# Tuning a nanobody against NusB

The target was the transcription antitermination protein NusB, from an unclassified alphaproteobacterium: MAGTMTQKKKMTGSKISRKSAARLAAVQAVYQMRANGQKAADVIGEYKIHRLGKPVDGYDMVSPDDDLFAGIVSGVEERSDALKEVIDASLSARNDAKTSHRLETLEQLLGSILLCGSFELLAHKEIDAPIVIADYLEVTHSFYEGGEPKLINGVLDRVKTSFRGS

The starting binder was a 121-residue nanobody: QVQLQESGGGLVQAGGSLRLSCAASGRISVVLEMGWYRQAPGKERELVATIDIFGDTNYADSVRGRFTIARDNAKNTVYLQMNSLNPEDTAVYYCNARALPPGESAAYDYWGQGTQVTVSS

The site was largely helical, spanning NusB's Arg79 to Ala93, the area around Leu122, and a C-terminal stretch including Arg158, Ser162 and Phe163. All three nanobody CDR loops reached it. Numbering runs sequentially along each chain, without an antibody scheme.

Every structure and every change in binding here was computed, not measured. Each mutant was built on the working design, the best so far, and its mutations were dropped unless it outperformed that design.

## The CDR2 tip and its neighbors

The first mutant was L32G+F54P+R98N. The binder's Leu32 rested on target Phe163, which Arg98 grazed, while Phe54 lay against target Arg79, Ala82, Leu83 and Leu122. Predicted affinity sank far below the working design's, and no reliable pose emerged. Shrinking two hydrophobic side chains probably removed too much packing.

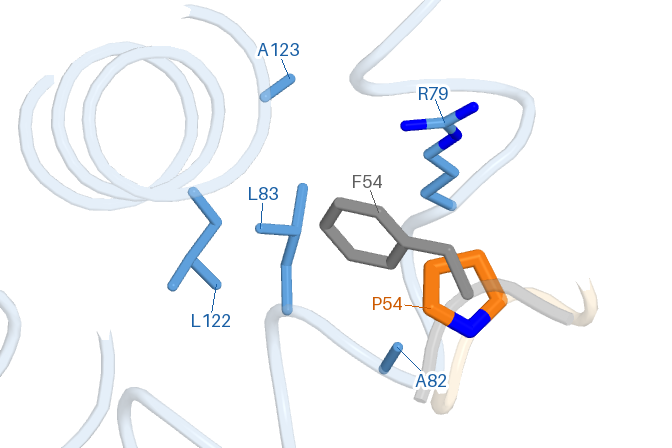
F54P laid onto the earlier pose, with the old side chain gray, the new one orange, and target residues including Arg79, Leu83 and Leu122 blue. Each close-up shows one of several predicted models, with close polar atoms joined by dashes; the text counts only contacts that most of the models share.

V30Q+F54L changed the same phenylalanine along with Val30, which touched target Glu85 and Phe163. Modelled binding was sharply reduced, with no convincing placement. Polar glutamine may have suited that contact poorly, though the mutations were not separated.

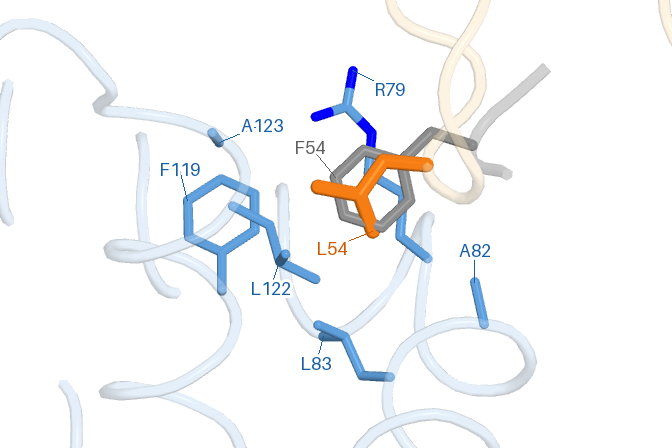
F54L beside target Arg79, Leu83, Phe119 and Leu122.

F54A+L100F paired position 54 with Leu100, which sat against target Ser162 and Phe163. This binder was predicted to be much looser and found no dependable pose. Alanine presumably left the Leu122 patch uncovered, and the added ring may have crowded CDR3.

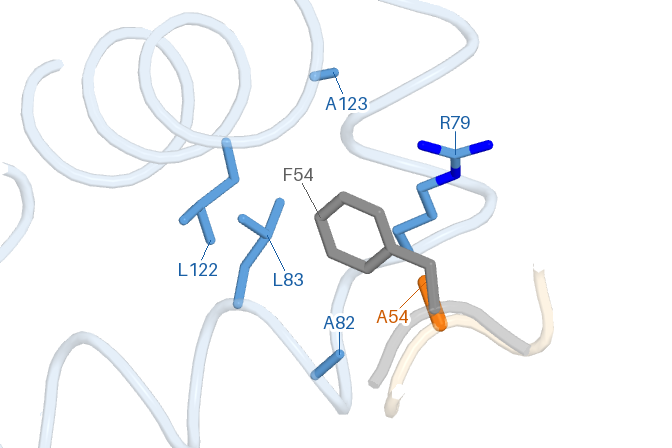
F54A on the earlier pose, near target Arg79, Leu83 and Leu122.

L32F+F54L exchanged the side chains facing target Phe163 and the Arg79–Leu122 patch. It greatly helped predicted binding and became the working design.

Phe32 now bridged target Val86, Leu122, Ser162 and Phe163. Leu54 packed against target Arg79, Leu122 and Ala123, with a backbone hydrogen bond to Arg79. The binder's Asp52 and Asp56 gained salt bridges to target Lys125. Since F54L had fared badly alongside V30Q, its value seemed to depend on context, perhaps on a ring at 32 tying the neighboring helices together.

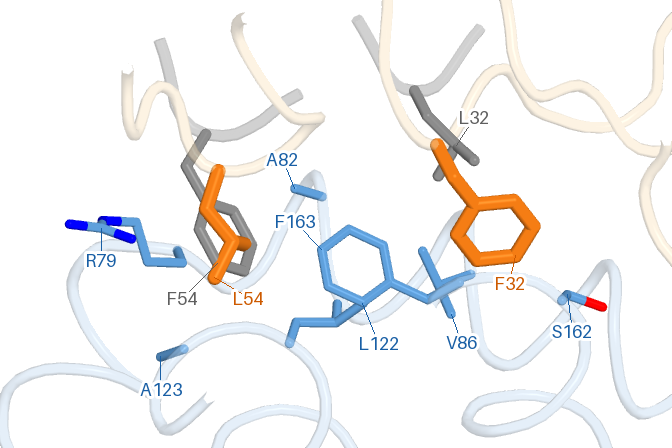
F54L+L32F among target Arg79, Val86, Leu122 and Phe163.

## CDR3 and the C-terminal helix

In E104R+A107G, the outgoing Glu104 only brushed target Ala93, and Ala107 leaned on target Ser162. Computed affinity fell below the working design's. Both new residues made backbone hydrogen bonds, Arg104 to target Arg158 and Gly107 to Ser162, but the binder's Ser105 lost its bond to Arg158. The loop may have traded one attachment for a less favorable arrangement.

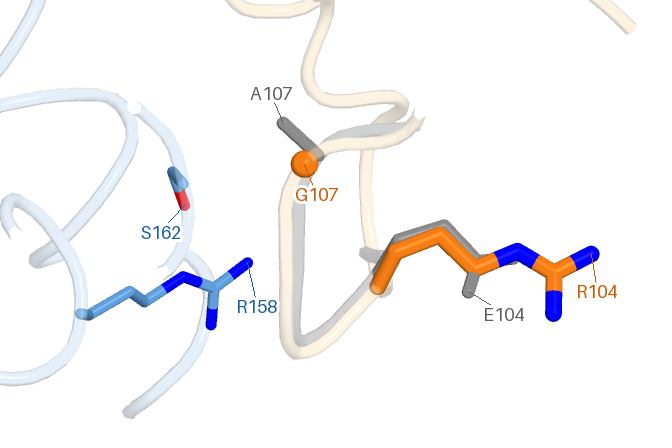
A107G+E104R beside target Arg158 and Ser162.

R98K+S105T+A107V altered three residues meeting target Phe163, Arg158 and Ser162, respectively. Predicted binding dropped steeply. Val107 still touched Ser162 and Val30 picked up target Glu85, but Lys98 held no lasting contact and Thr105 hardly reached Arg158. Lysine kept the charge, so arginine's length and flat tip may have mattered.

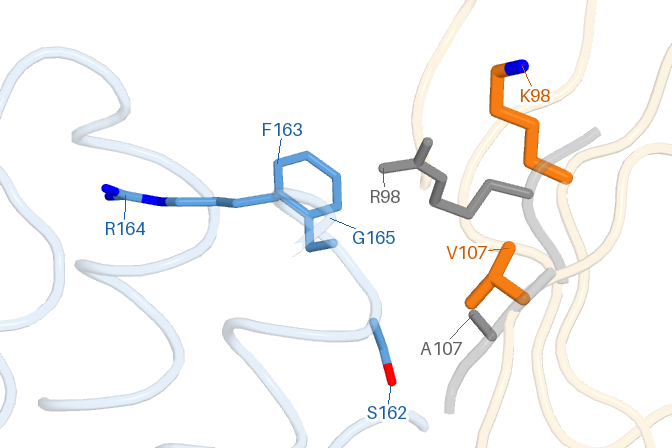
R98K+A107V near target Ser162 and Phe163.

F32H+E104R replaced the ring spanning target Val86, Leu122, Ser162 and Phe163, plus the glutamate near Ala93. The binder was predicted to be far looser, with no trustworthy pose. Histidine was plausibly too polar for that greasy spot, although E104R had also appeared in a weaker mutant.

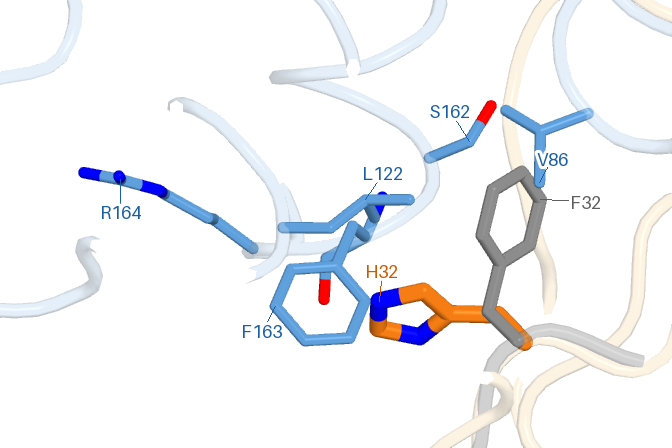
F32H on the earlier pose, among target Val86, Leu122 and Phe163.

Next came D52Y+L100D+S105N. Asp52 paired with target Lys125 and touched Phe163, Leu100 now rested on target Ala89, and Ser105 bonded to Arg158. The combination badly hurt modelled binding and left the pose uncertain. Bulk at 52 or a charge against nonpolar Ala89 could have been responsible.

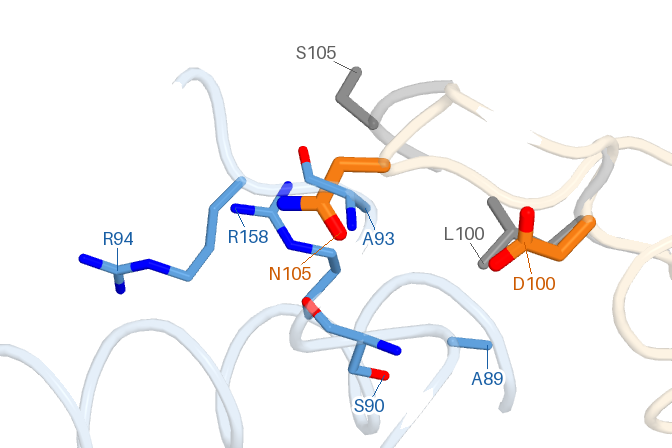
S105N+L100D on the earlier pose, near target Ala89, Ala93 and Arg158.

## Around Phe163 and Arg158

F32L+D52G+A106R changed two residues touching target Phe163, along with Ala106, which skimmed target Thr161 and Ser162. Predicted affinity plunged, and no pose was convincing. Losing both the ring and the side chain at 52 probably left Phe163 poorly covered.

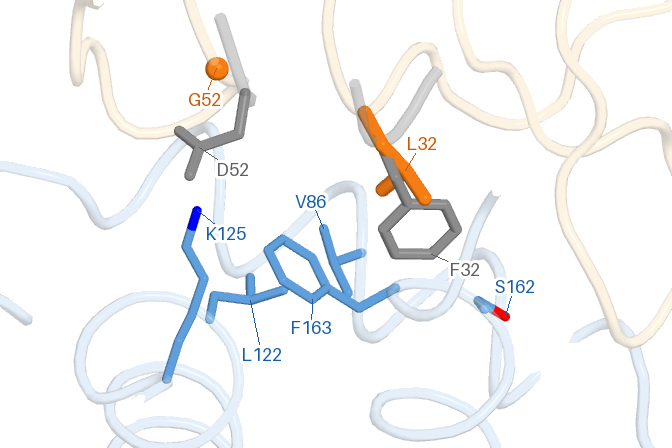
F32L+D52G near target Val86, Lys125 and Phe163.

D52T+S105R+A107G replaced the binder's contacts with target Lys125 and Phe163 at position 52, Arg158 at 105 and Ser162 at 107. Computed binding improved, making this the working design.

Thr52 stayed on Phe163, Arg105 kept the backbone bond to Arg158, and Gly107 just brushed Ser162. Positions 52 and 56 lost their salt bridges to Lys125, but the binder's Glu33 formed one, and Val30 settled against target Glu85 and Val86. Lys125 apparently accepted a different acidic partner, and the extra packing may have helped. No single mutation could be credited.

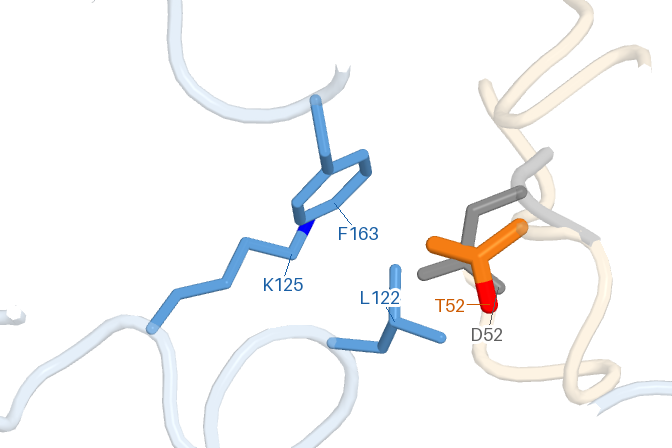
D52T beside target Leu122, Lys125 and Phe163.

R98N+R105Q removed two arginines. Arg98 lay on target Phe163 and hydrogen-bonded to the Ser162 backbone, while Arg105 held Arg158. The model predicted a much looser binder and could not place it reliably. Asparagine was probably too short to do Arg98's two jobs.

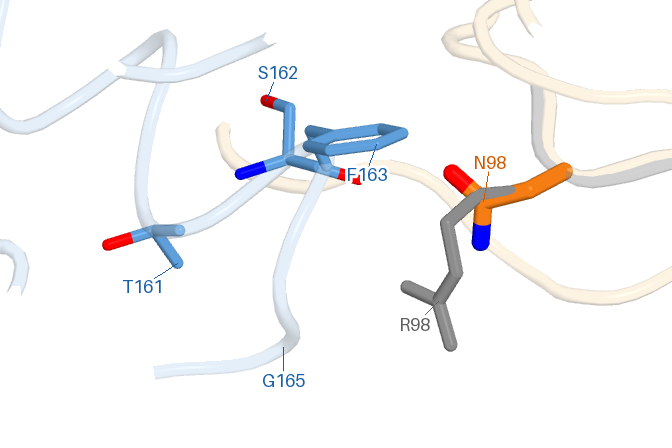
R98N on the earlier pose, near target Ser162 and Phe163.

P101L+Y108S changed two CDR3 residues with no persistent target contact. It helped predicted binding, and both mutations joined the working design. Neither new residue made a steady contact either, so the contacts did not explain the gain. An effect on loop shape was one possibility.

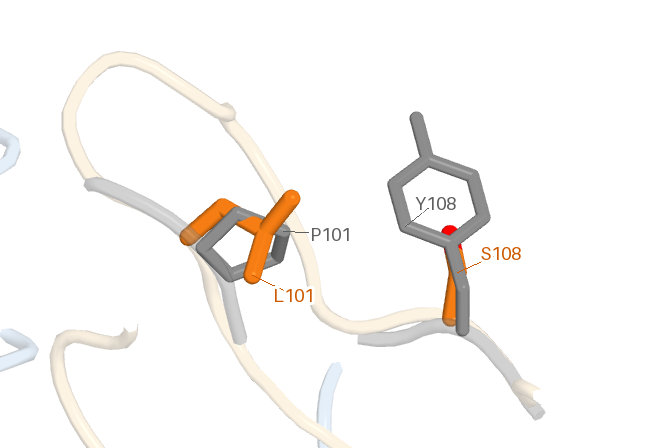
P101L+Y108S, with no target residue close enough to draw.

## The Ala82–Ala89 helix and its flanks

I53K+R105A replaced Ile53, which packed against target Ala82 and Val86, and the arginine bonded to Arg158. Modelled affinity fell far below the working design's, without a credible pose. Pressing a charged lysine onto nonpolar side chains was a likely cost.

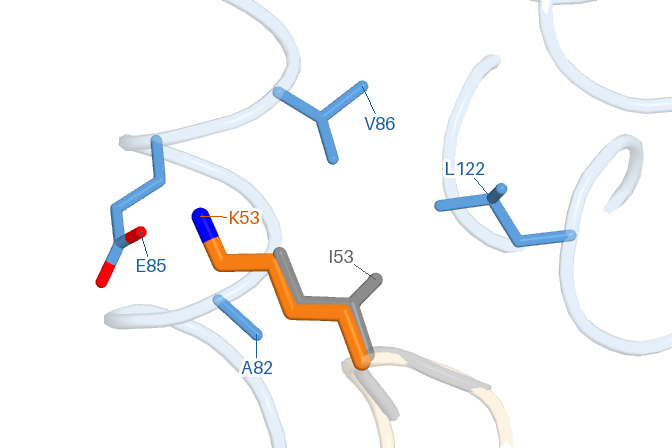
I53K on the earlier pose, near target Ala82 and Val86.

I53G+L54F+L100F changed that isoleucine, the leucine on target Ala89, and Leu54, by now nestled among target Arg79, Leu83, Phe119, Leu122 and Ala123. Predicted binding was greatly reduced and the placement unclear. Glycine probably left a gap over Val86, and the rings may have fitted this arrangement poorly.

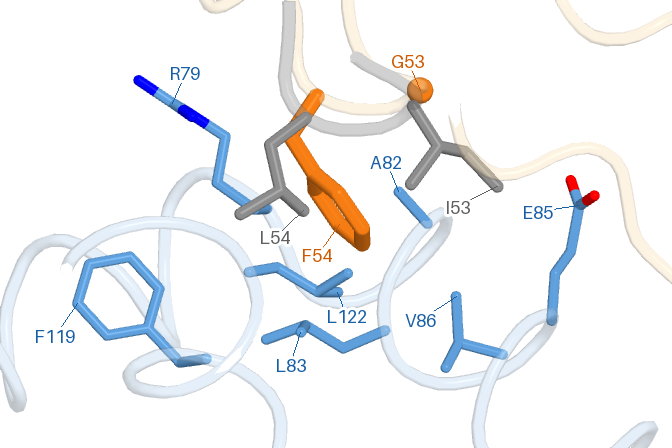
L54F+I53G on the earlier pose, near target Ala82, Val86, Phe119 and Leu122.

In R98S+L100N+G107L, Arg98 had been packing on target Ser162 and Phe163 and bonding to both backbones. Leu100 covered Ala89, and Gly107 made a backbone bond to Ser162. The binder was expected to be far looser, and no pose held up. Serine likely could not reach Arg98's partners, while leucine may have crowded Ser162.

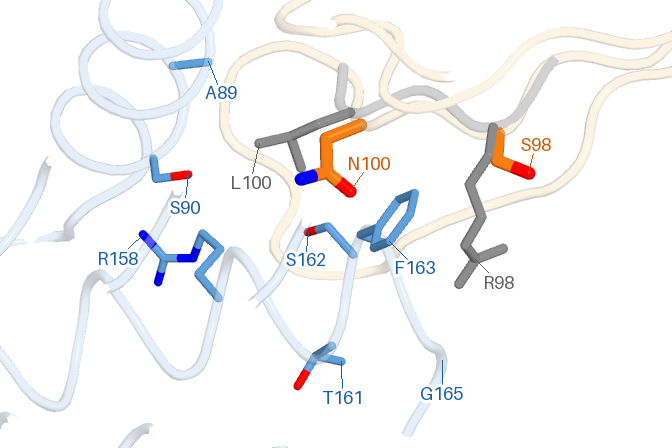
R98S+L100N on the earlier pose, near target Ala89, Ser162 and Phe163.

E33K+D56S+L100I altered Glu33 and Asp56, salt-bridged to target Lys125 and Arg79 respectively, plus the leucine on Ala89. It severely hurt computed binding, leaving no reliable pose. Removing both acids and pointing a lysine toward Lys125 seemed a likelier cause than the conservative isoleucine swap.

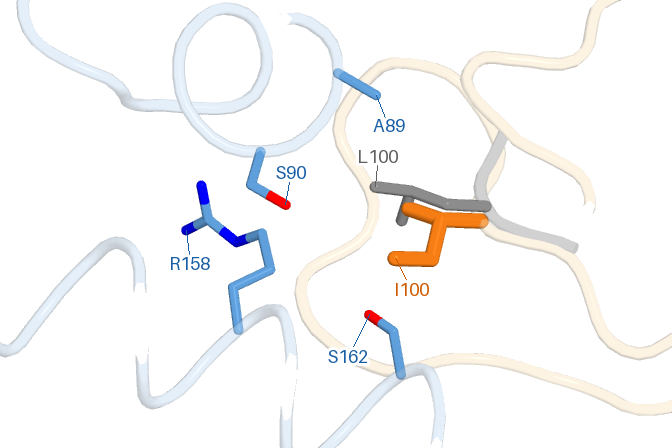
L100I on the earlier pose, near target Ala89 and Ser90.

S29D+V30D+I53L ran along one target helix: Ser29 touched Ala89, Val30 touched Glu85, Val86 and Ala89, and Ile53 touched Ala82 and Val86. Predicted affinity dropped a long way, and the pose was unresolved. Two aspartates probably suited this mostly nonpolar face poorly and may have repelled Glu85.

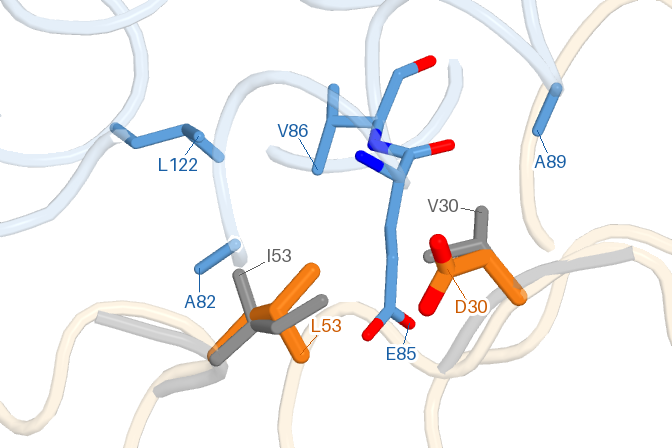
V30D+I53L on the earlier pose, near target Glu85, Val86 and Ala89.

D56I+L100Q replaced the binder's acidic partner for target Arg79 and its cover for Ala89. Modelled binding was much reduced, again without a dependable placement. Swapping a charge for grease at one spot, and grease for a polar group at the other, plausibly mismatched both.

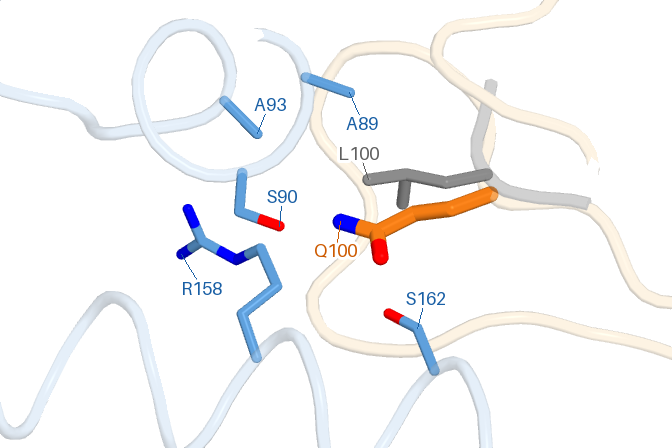
L100Q on the earlier pose, near target Ala89, Ser90 and Ala93.

## What NusB wants from a binder

The best design carried L32F+D52T+F54L+P101L+S105R+A107G+Y108S. It was predicted to bind far better than the starting nanobody, with a confidently modelled interface.

Its sequence was: QVQLQESGGGLVQAGGSLRLSCAASGRISVVFEMGWYRQAPGKERELVATITILGDTNYADSVRGRFTIARDNAKNTVYLQMNSLNPEDTAVYYCNARALLPGERAGSDYWGQGTQVTVSS

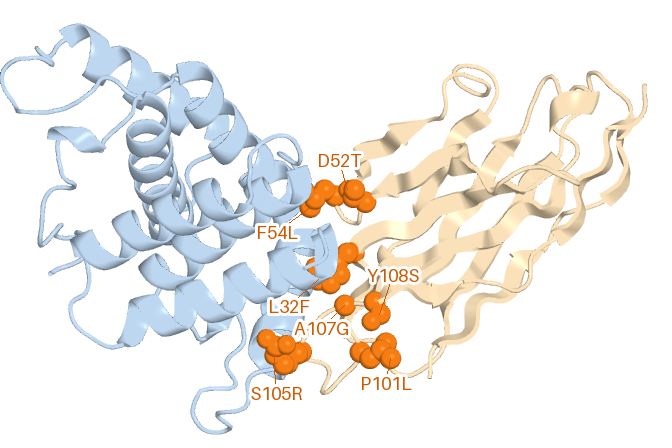
The final complex, with the target pale blue, the binder pale orange and the side chains that differ from the start as orange spheres.

The predictions favored a hydrophobic center. The binder's Phe32 spanned target Val86, Leu122 and Phe163, with Leu54 in the adjacent patch and compact Thr52 against Phe163. Aliphatic Val30, Ile53 and Leu100 covered the target helix from Ala82 to Ala89.

Around that center, they favored acids at binder positions 33 and 56, facing target Lys125 and Arg79. Long Arg98 reached the target backbone at Ser162 and Phe163, while Arg105 and Gly107 made backbone hydrogen bonds to Arg158 and Ser162.

The predictions argued against polar or charged replacements at binder positions 30, 32, 53 and 100, against glycine or alanine in the hydrophobic center, and against shortening Arg98 or removing the acids at 33 and 56. Every mutant combined several changes, so these preferences remain inferences about combinations.